A nanobody against bacterial RNA polymerase sigma-70 factor

The starting design was a 125-residue nanobody (VHH), modelled against helices of the sigma-70 factor, whose sequence here may cover a single domain. All structures and outcomes below were computed, and none was tested experimentally.

Target: MNKQITFIDIVKRHRGILYKVITMYCTNDDDKKDLEQEILIQIWKSLSSYNDSYAITTWLYRISMNVAISHYRKTFKKKVTLYD

Starting nanobody: QVQLVESGGGLVQAGGSLRLACIASGRTFSRLAMAWFRQAPGKEREFVAAITSRGRSAYYGESVKGRFTISRDNAKNTVYLQMNRLKPEDTAVYFCAAASRLFGDDGETPLDTFWGQGTQVTVSS

Co-folded model of the target and the binder:
């Protein structure tokens, strides 16, 4: 199966998972746009390593959460630095 | 609909450099994340690099990190891949890819992934 052809079908079918994660960690529209793109890119990067040992929804959730948490921590550190 | 056209491929000696370009048709380029993938004969398509729509973040495959640089010029609807210190294992067809936005519907581009036809890069020893 060509994993790149199935990428868009998977993301379309399960985009609610991505949306929920994004809104959990971002309130600013520009940050939401940035986080969305970072999640999509990480899915692109990781698609070749996906295997059937995980359900696709679990795999998407893990990627989305890892990216979102990392993004949130970077944003928080910058805010603390700016208020110094 | 977005159409992508790659250019800049060719034959180069190991240690050399090439710059690939991908020109996108359409008015939505500035809203798309862009990527480069490559495929060597008998292998799966491999992620090479990607860049966010505003160009703020770039990401690389481990085999090319430090040697390749992705960039974009939204005024020219073009994404670039600068490939330095090329190795024979970089020999592949290089494909430009784009993904539309998932959320914040602007009414212009449906969710999809768009692919170019590819450009051949051959690195000789």
């Amino acid at each position: 199966m060509n994993k790149q052809i199935t990428f868009i079908d998977i993301v379309k079918r399960h985009r609610g998972i991505l949306y929920k994660v994004i809104t959990m960690y971002c309130t600013n529209d520009d940050d939401k746009k940035d986080l969305e793109q970072e999640i999509l890119i990480q899915i692109w990067k990781s698609l070749s390593s996906y295997n059937d040992s995980y359900a696709i929804t679990t795999w998407l959730y893990r990627i989305s959460m890892n990216v979102a948490i990392s993004h949130y921590r970077k944003t928080f550190k910058k805010k603390v630095t700016l208020y110094d | 609909q977005v159409q992508l056209v790659e250019s800049g491929g060719g034959l180069v000696q190991a240690g050399g450099s090439l710059r690939l370009a991908c020109i996108a048709s359409g008015r939505t380029f500035s809203r798309l994340a862009m990527a480069w993938f490559r495929q060597a004969p008998g292998k799966e398509r491999e992620f090479v690099a990607a860049i966010t729509s505003r160009g703020r973040s770039a990401y690389y495959g481990e085999s090319v990190k430090g040697r390749f640089t992705i960039s974009r010029d939204n005024a020219k609807n073009t994404v670039y891949l600068q490939m330095n210190r090329l190795k024979p294992e970089d020999t592949a067809v290089y494909f430009c890819a784009a993904a539309s936005r998932l959320f914040g519907d602007d009414g212009e581009t449906p969710l999809d992934t768009f692919w170019g036809q590819g450009t051949q890069v051959t690195v000789s020893s």

Numbering runs sequentially along each chain, without an antibody scheme. The nanobody's A33, A35, F37, F47, A50 and A99 sat over a hydrophobic patch around target I41 and W44. In CDR2, R54 and R56 formed salt bridges with target D34, while CDR3 laid L102 and F103 against the area around target L18 and E36. Each round changed the nanobody and was compared with the template, the best design up to that point.

1. I51->Y + T52->V ranked worse. T52 had packed against target Q37, and I51 had grazed I41. The nanobody shifted to a different pose, with the tyrosine making no lasting contact and the valine only brushing I41. Either the added bulk or the missing hydroxyl may have unsettled CDR2.

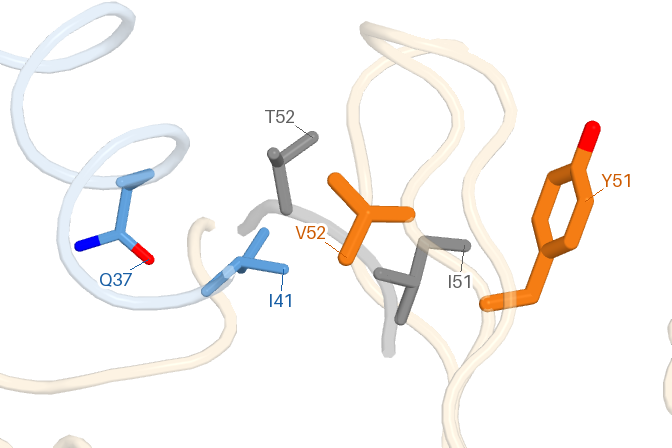
I51->Y and T52->V near target Q37 and I41, with old side chains gray, new ones orange and target residues blue. Here and below, any dashes link polar atoms that lie close in one sampled model; the description keeps to bonds found in a majority of the models.

2. R56->T + L102->N made the modelled interface deteriorate sharply. R56 had paired with target D34, and L102 had nestled among V11, L18, E36 and L40. The variant could not be placed reliably, plausibly because it gave up a charge pair and a hydrophobic anchor at once.

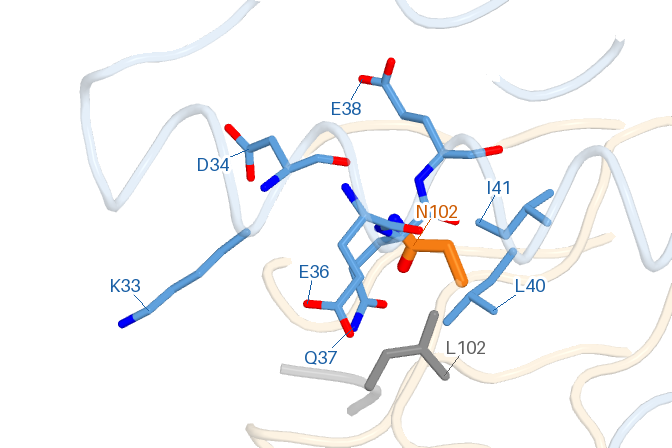
L102->N overlaid on the template's pose, with target residues including E36, Q37 and L40.

3. A33->N + A50->N was predicted to be very harmful. Both alanines had lain against target I41, with A33 also touching Q37. No dependable pose emerged. Burying polar amides against an isoleucine would cost them their hydrogen bonds to water, which may explain the result.

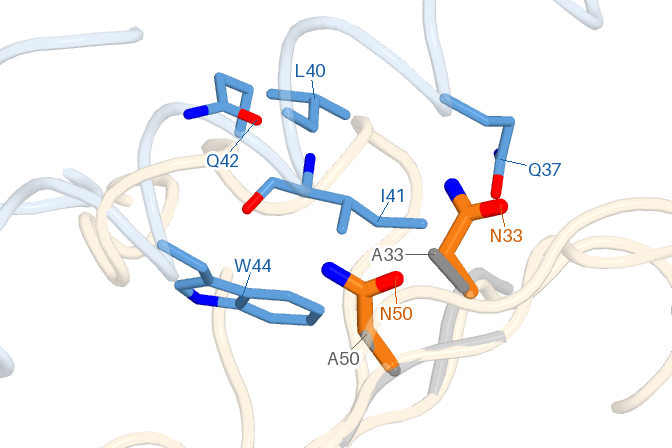
A33->N and A50->N on the template's pose, near target Q37, I41 and W44.

4. M34->L + A50->V ranked far worse. M34 had made no stable contact with the target, whereas A50 had rested on target I41. The variant's placement was uncertain. Valine preserved the nonpolar character, so crowding from its branched side chain was one possibility, and a disturbance within the nanobody from leucine was another.

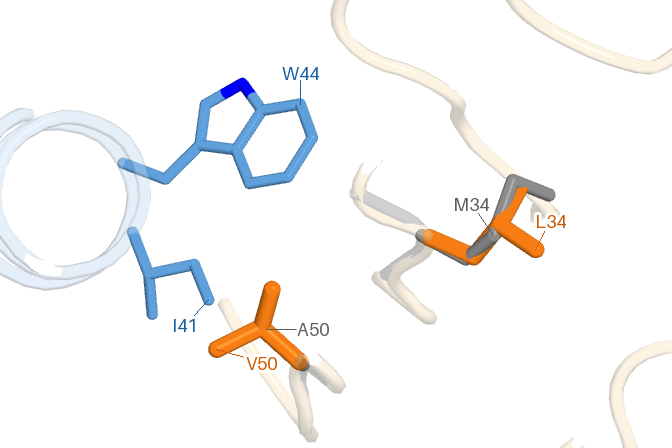
M34->L and A50->V superposed on the template's pose, beside target I41 and W44.

5. M34->W + R54->H left the ranking essentially unchanged. Arginine's salt bridges to target D30 and D34 gave way to a histidine that packed on D34 and hydrogen-bonded to it, perhaps enough to compensate. The tryptophan only skimmed target W44. The starting design remained the template.

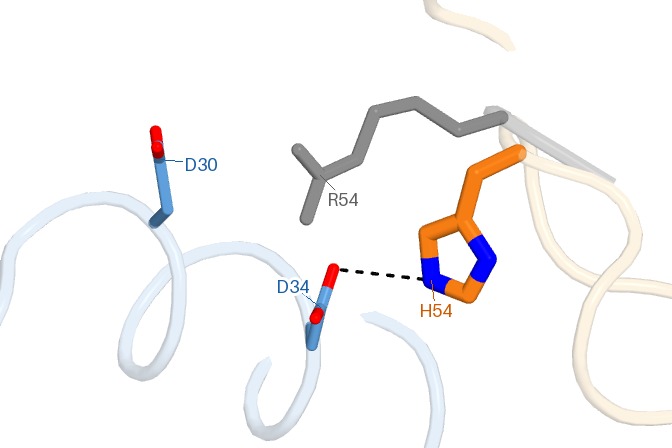
R54->H with target D30 and D34.

6. With A50->I + F103->Y, the modelled interface deteriorated. A50 had touched target I41, and F103 had fitted among R15, L18, Y19 and E36. The variant had no trustworthy pose. Isoleucine may have been too large, as suspected for valine, but the added tyrosine hydroxyl could also have interfered.

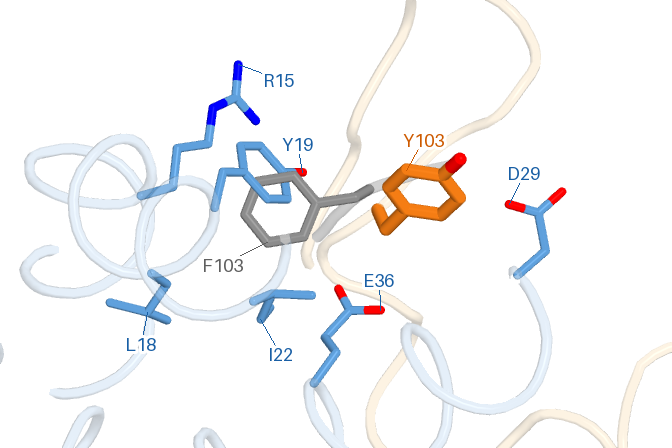
F103->Y among target R15, L18, Y19, I22 and E36.

7. S53->H + A97->L was predicted to be harmless. Histidine kept the backbone hydrogen bond to target Q37 and added packing and a side-chain bond there. Leucine packed on target W44, which alanine had hardly reached. The extra contacts brought no net benefit, and neither change was carried forward.

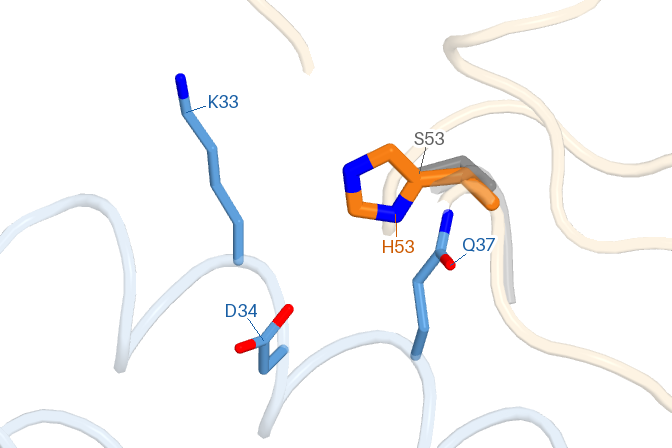
S53->H beside target K33, D34 and Q37.

8. R54->L + L102->K ranked worse. Leucine could not reproduce arginine's salt bridges to target D30 and D34, and it made no lasting contact. Lysine lost the packing of L102 and merely grazed target E36. Each site had received chemistry that seemed ill suited to it: a hydrocarbon facing acids, and a charge facing a partly hydrophobic pocket.

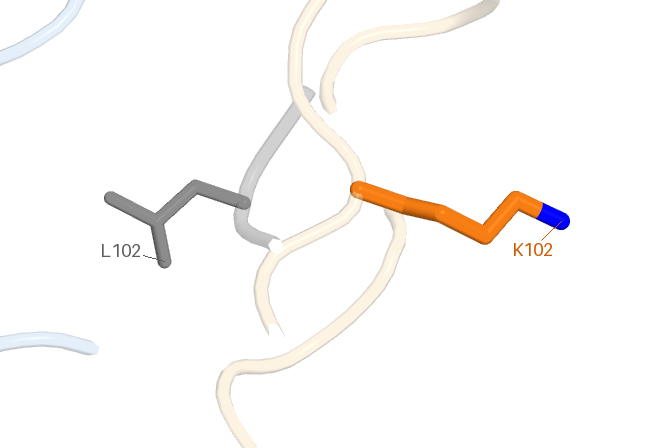
L102->K with the template laid onto the variant's pose, and no target residue near enough to draw.

9. A33->M + S53->H + S57->N + A98->I ranked about level with the template. Methionine kept alanine's contacts with target Q37 and I41 and extended to L40 and W44, suggesting room for a flexible nonpolar chain. Histidine again engaged Q37, asparagine gained a hydrogen bond to E38, and position 98 still barely reached W44. The set was not adopted.

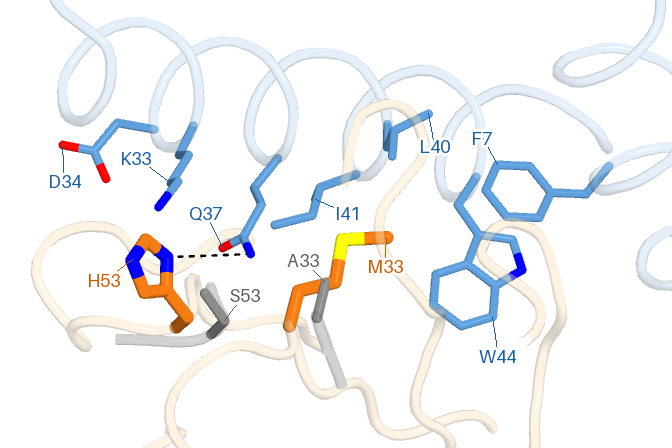
A33->M and S53->H with target Q37, L40, I41 and W44.

10. S53->A + E108->S improved the modelled interface greatly. Alanine kept the backbone bond to target Q37, and position 108 had no stable target contact before or after, so their own contacts did not explain the gain. Elsewhere, the nanobody's T113 engaged target Q4, and R101 no longer sat close to the like charge of target K33. Removing the glutamate may have altered how CDR3 settled. This variant became the template.

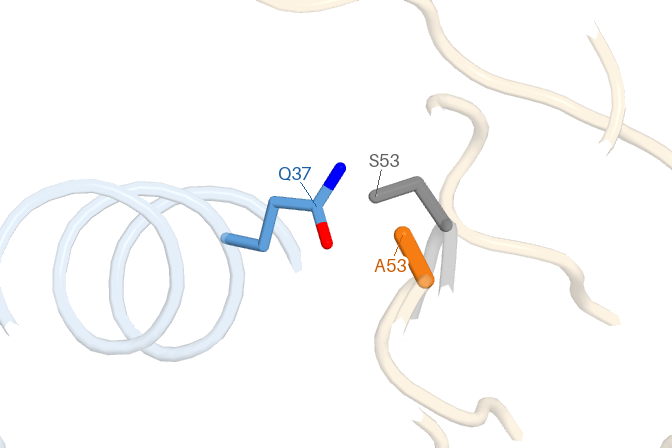
S53->A next to target Q37.

11. R31->S + T52->E + R101->L + P110->D was predicted to be harmful. Position 31 lost its backbone bond to target Q37. Glutamate replaced threonine's packing on Q37 with a negative charge near target E38, a likely source of repulsion. Leucine no longer packed on target K33 as arginine had, and aspartate lost proline's faint contact with K12.

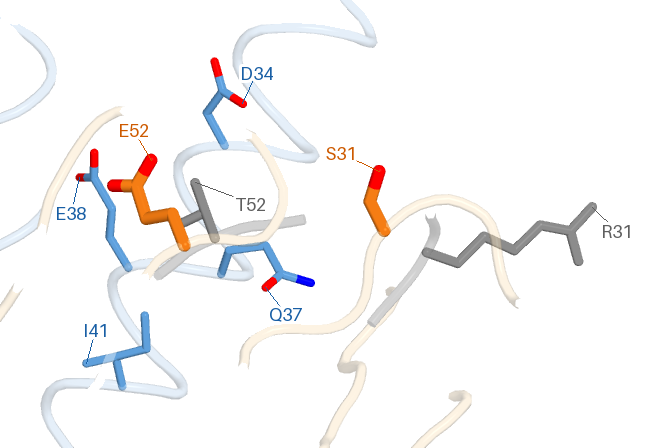
R31->S and T52->E near target D34, Q37, E38 and I41.

12. After A33->H + R54->N, the design ranked far worse. A33 had packed on target Q37 and I41, and R54 had bridged to D30 and D34. No reliable pose was found. A rigid polar ring may have fitted poorly where methionine had been tolerated, while the short, neutral asparagine could not form salt bridges.

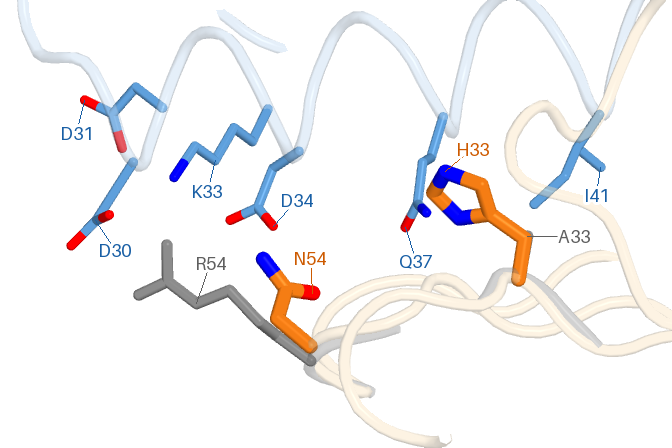
A33->H and R54->N laid onto the template's pose, with target D30, D34, Q37 and I41.

13. A53->S + T113->V ranked better. The restored serine added a side-chain hydrogen bond to target Q37. Valine gave up threonine's bonds to target Q4 but kept its packing on F7, I8 and W44, a nonpolar surface that probably favored a methyl over a hydroxyl. Both changes entered the template. Serine's return suggested, without proving, that E108->S had mattered more in round 10.

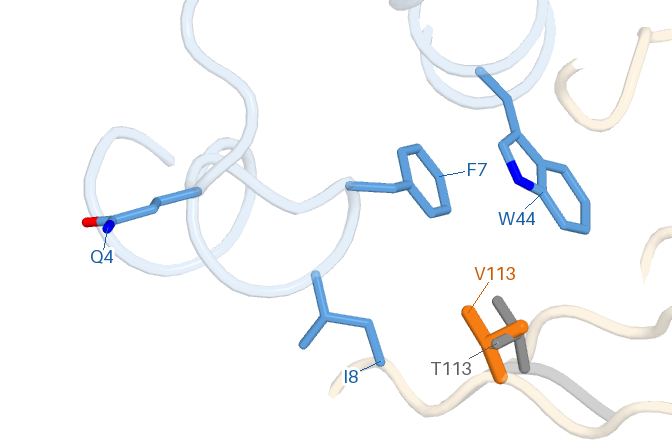
T113->V among target Q4, F7, I8 and W44.

14. R31->T + Y59->R + A99->L + T109->I was predicted to be helpful. Leucine extended alanine's contact with target W44 to F7 and L40, and isoleucine packed on K12 and R15 where threonine had made no stable contact. Arginine kept tyrosine's packing on target I41 and traded a hydrogen bond to E38 for one to Q42. Position 31 retained its backbone bond to Q37. Fuller nonpolar packing may have helped, though no change was tested alone, and all four joined the template.

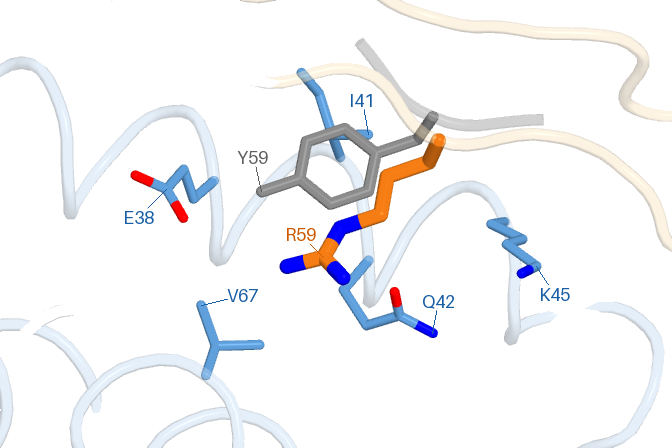
Y59->R with target E38, I41, Q42 and K45.

15. Under A50->M + R54->Y, the modelled interface deteriorated badly. Tyrosine lost arginine's salt bridge to target D34 and found no other partner. Methionine still touched target I41, but the nanobody's A33 and R59 lost that residue, and A35 lost W44. The longer side chain at position 50 may have wedged the surfaces apart.

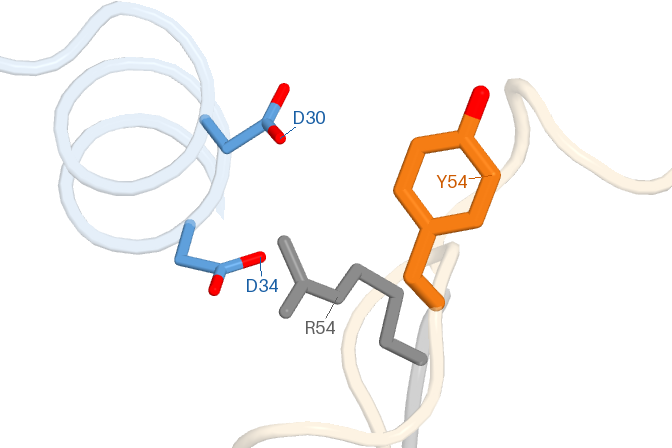
R54->Y near target D30 and D34.

16. T31->S + L111->F made no real difference to the ranking. Serine preserved the bond to target Q37, as might be expected of a backbone contact. Phenylalanine added packing on target I8 and L40 but lost leucine's backbone bond to K12, and the nanobody's D105 lost its salt bridge to K33. Gains and losses apparently balanced, and the template stayed as it was.

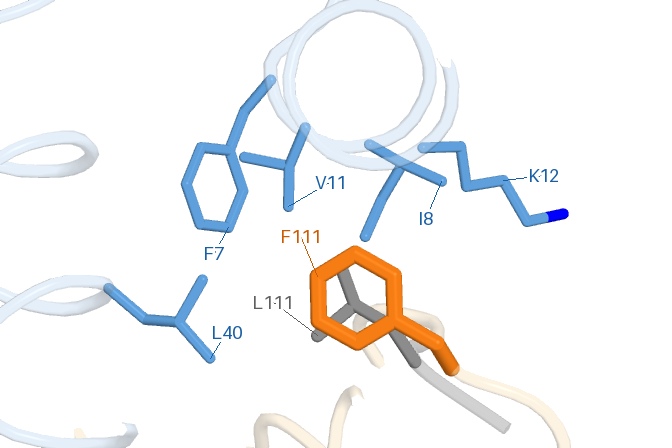
L111->F among target I8, V11, K12 and L40.

17. A35->L + T52->V + L102->E + D105->E ranked worse. Position 35 lost target W44, position 52 lost E38 while keeping Q37, and position 105 lost its salt bridge to K33. Glutamate at 102 formed salt bridges with target K12 and R15 but gave up leucine's packing on L18 and L40. The new charge pairs apparently could not offset the combined losses.

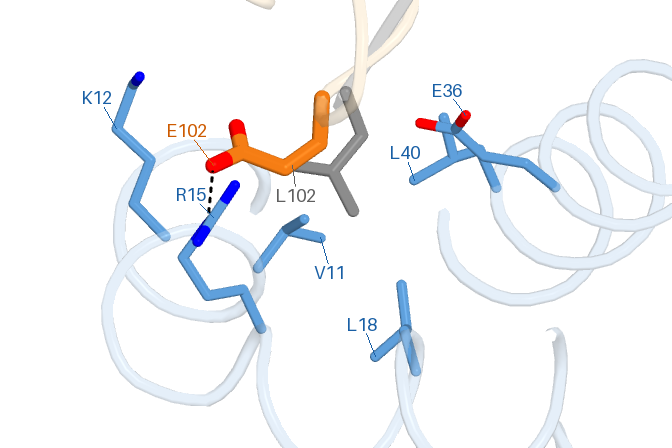
L102->E with target V11, K12, R15, L18, E36 and L40.

The best design overall came from round 14. It carried R31->T + Y59->R + A99->L + E108->S + T109->I + T113->V and ranked far better than the start, with a confidently predicted interface.

Final nanobody: QVQLVESGGGLVQAGGSLRLACIASGRTFSTLAMAWFRQAPGKEREFVAAITSRGRSARYGESVKGRFTISRDNAKNTVYLQMNRLKPEDTAVYFCAALSRLFGDDGSIPLDVFWGQGTQVTVSS

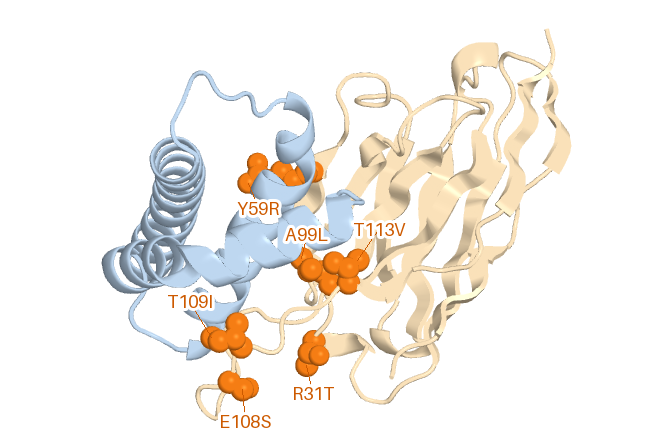
The final complex, with the target pale blue, the nanobody pale orange and side chains that differ from the start as orange spheres.

For this target, the predictions favored nonpolar cover over F7, I8, L40, I41 and W44, supplied by the nanobody's L99 and V113 alongside small alanines at 33, 35 and 50. In CDR3, they favored L102 against target V11, L18 and L40, F103 against R15 and Y19, and I109 and L111 near K12, with a neutral serine at 108. The target's polar face suited backbone bonds to E36 and Q37, threonine at nanobody position 52, serine at 53, and arginine or possibly histidine at 54 to engage target D34.

Because changes always came in groups, these preferences remained inferences. The predictions weighed against anything larger than alanine at nanobody position 50, polar residues at 33, polar or charged residues at 102, an acid at 52 near target E38, and residues at 54 that lost contact with target D34. Extra contacts alone did not guarantee a better-ranked design.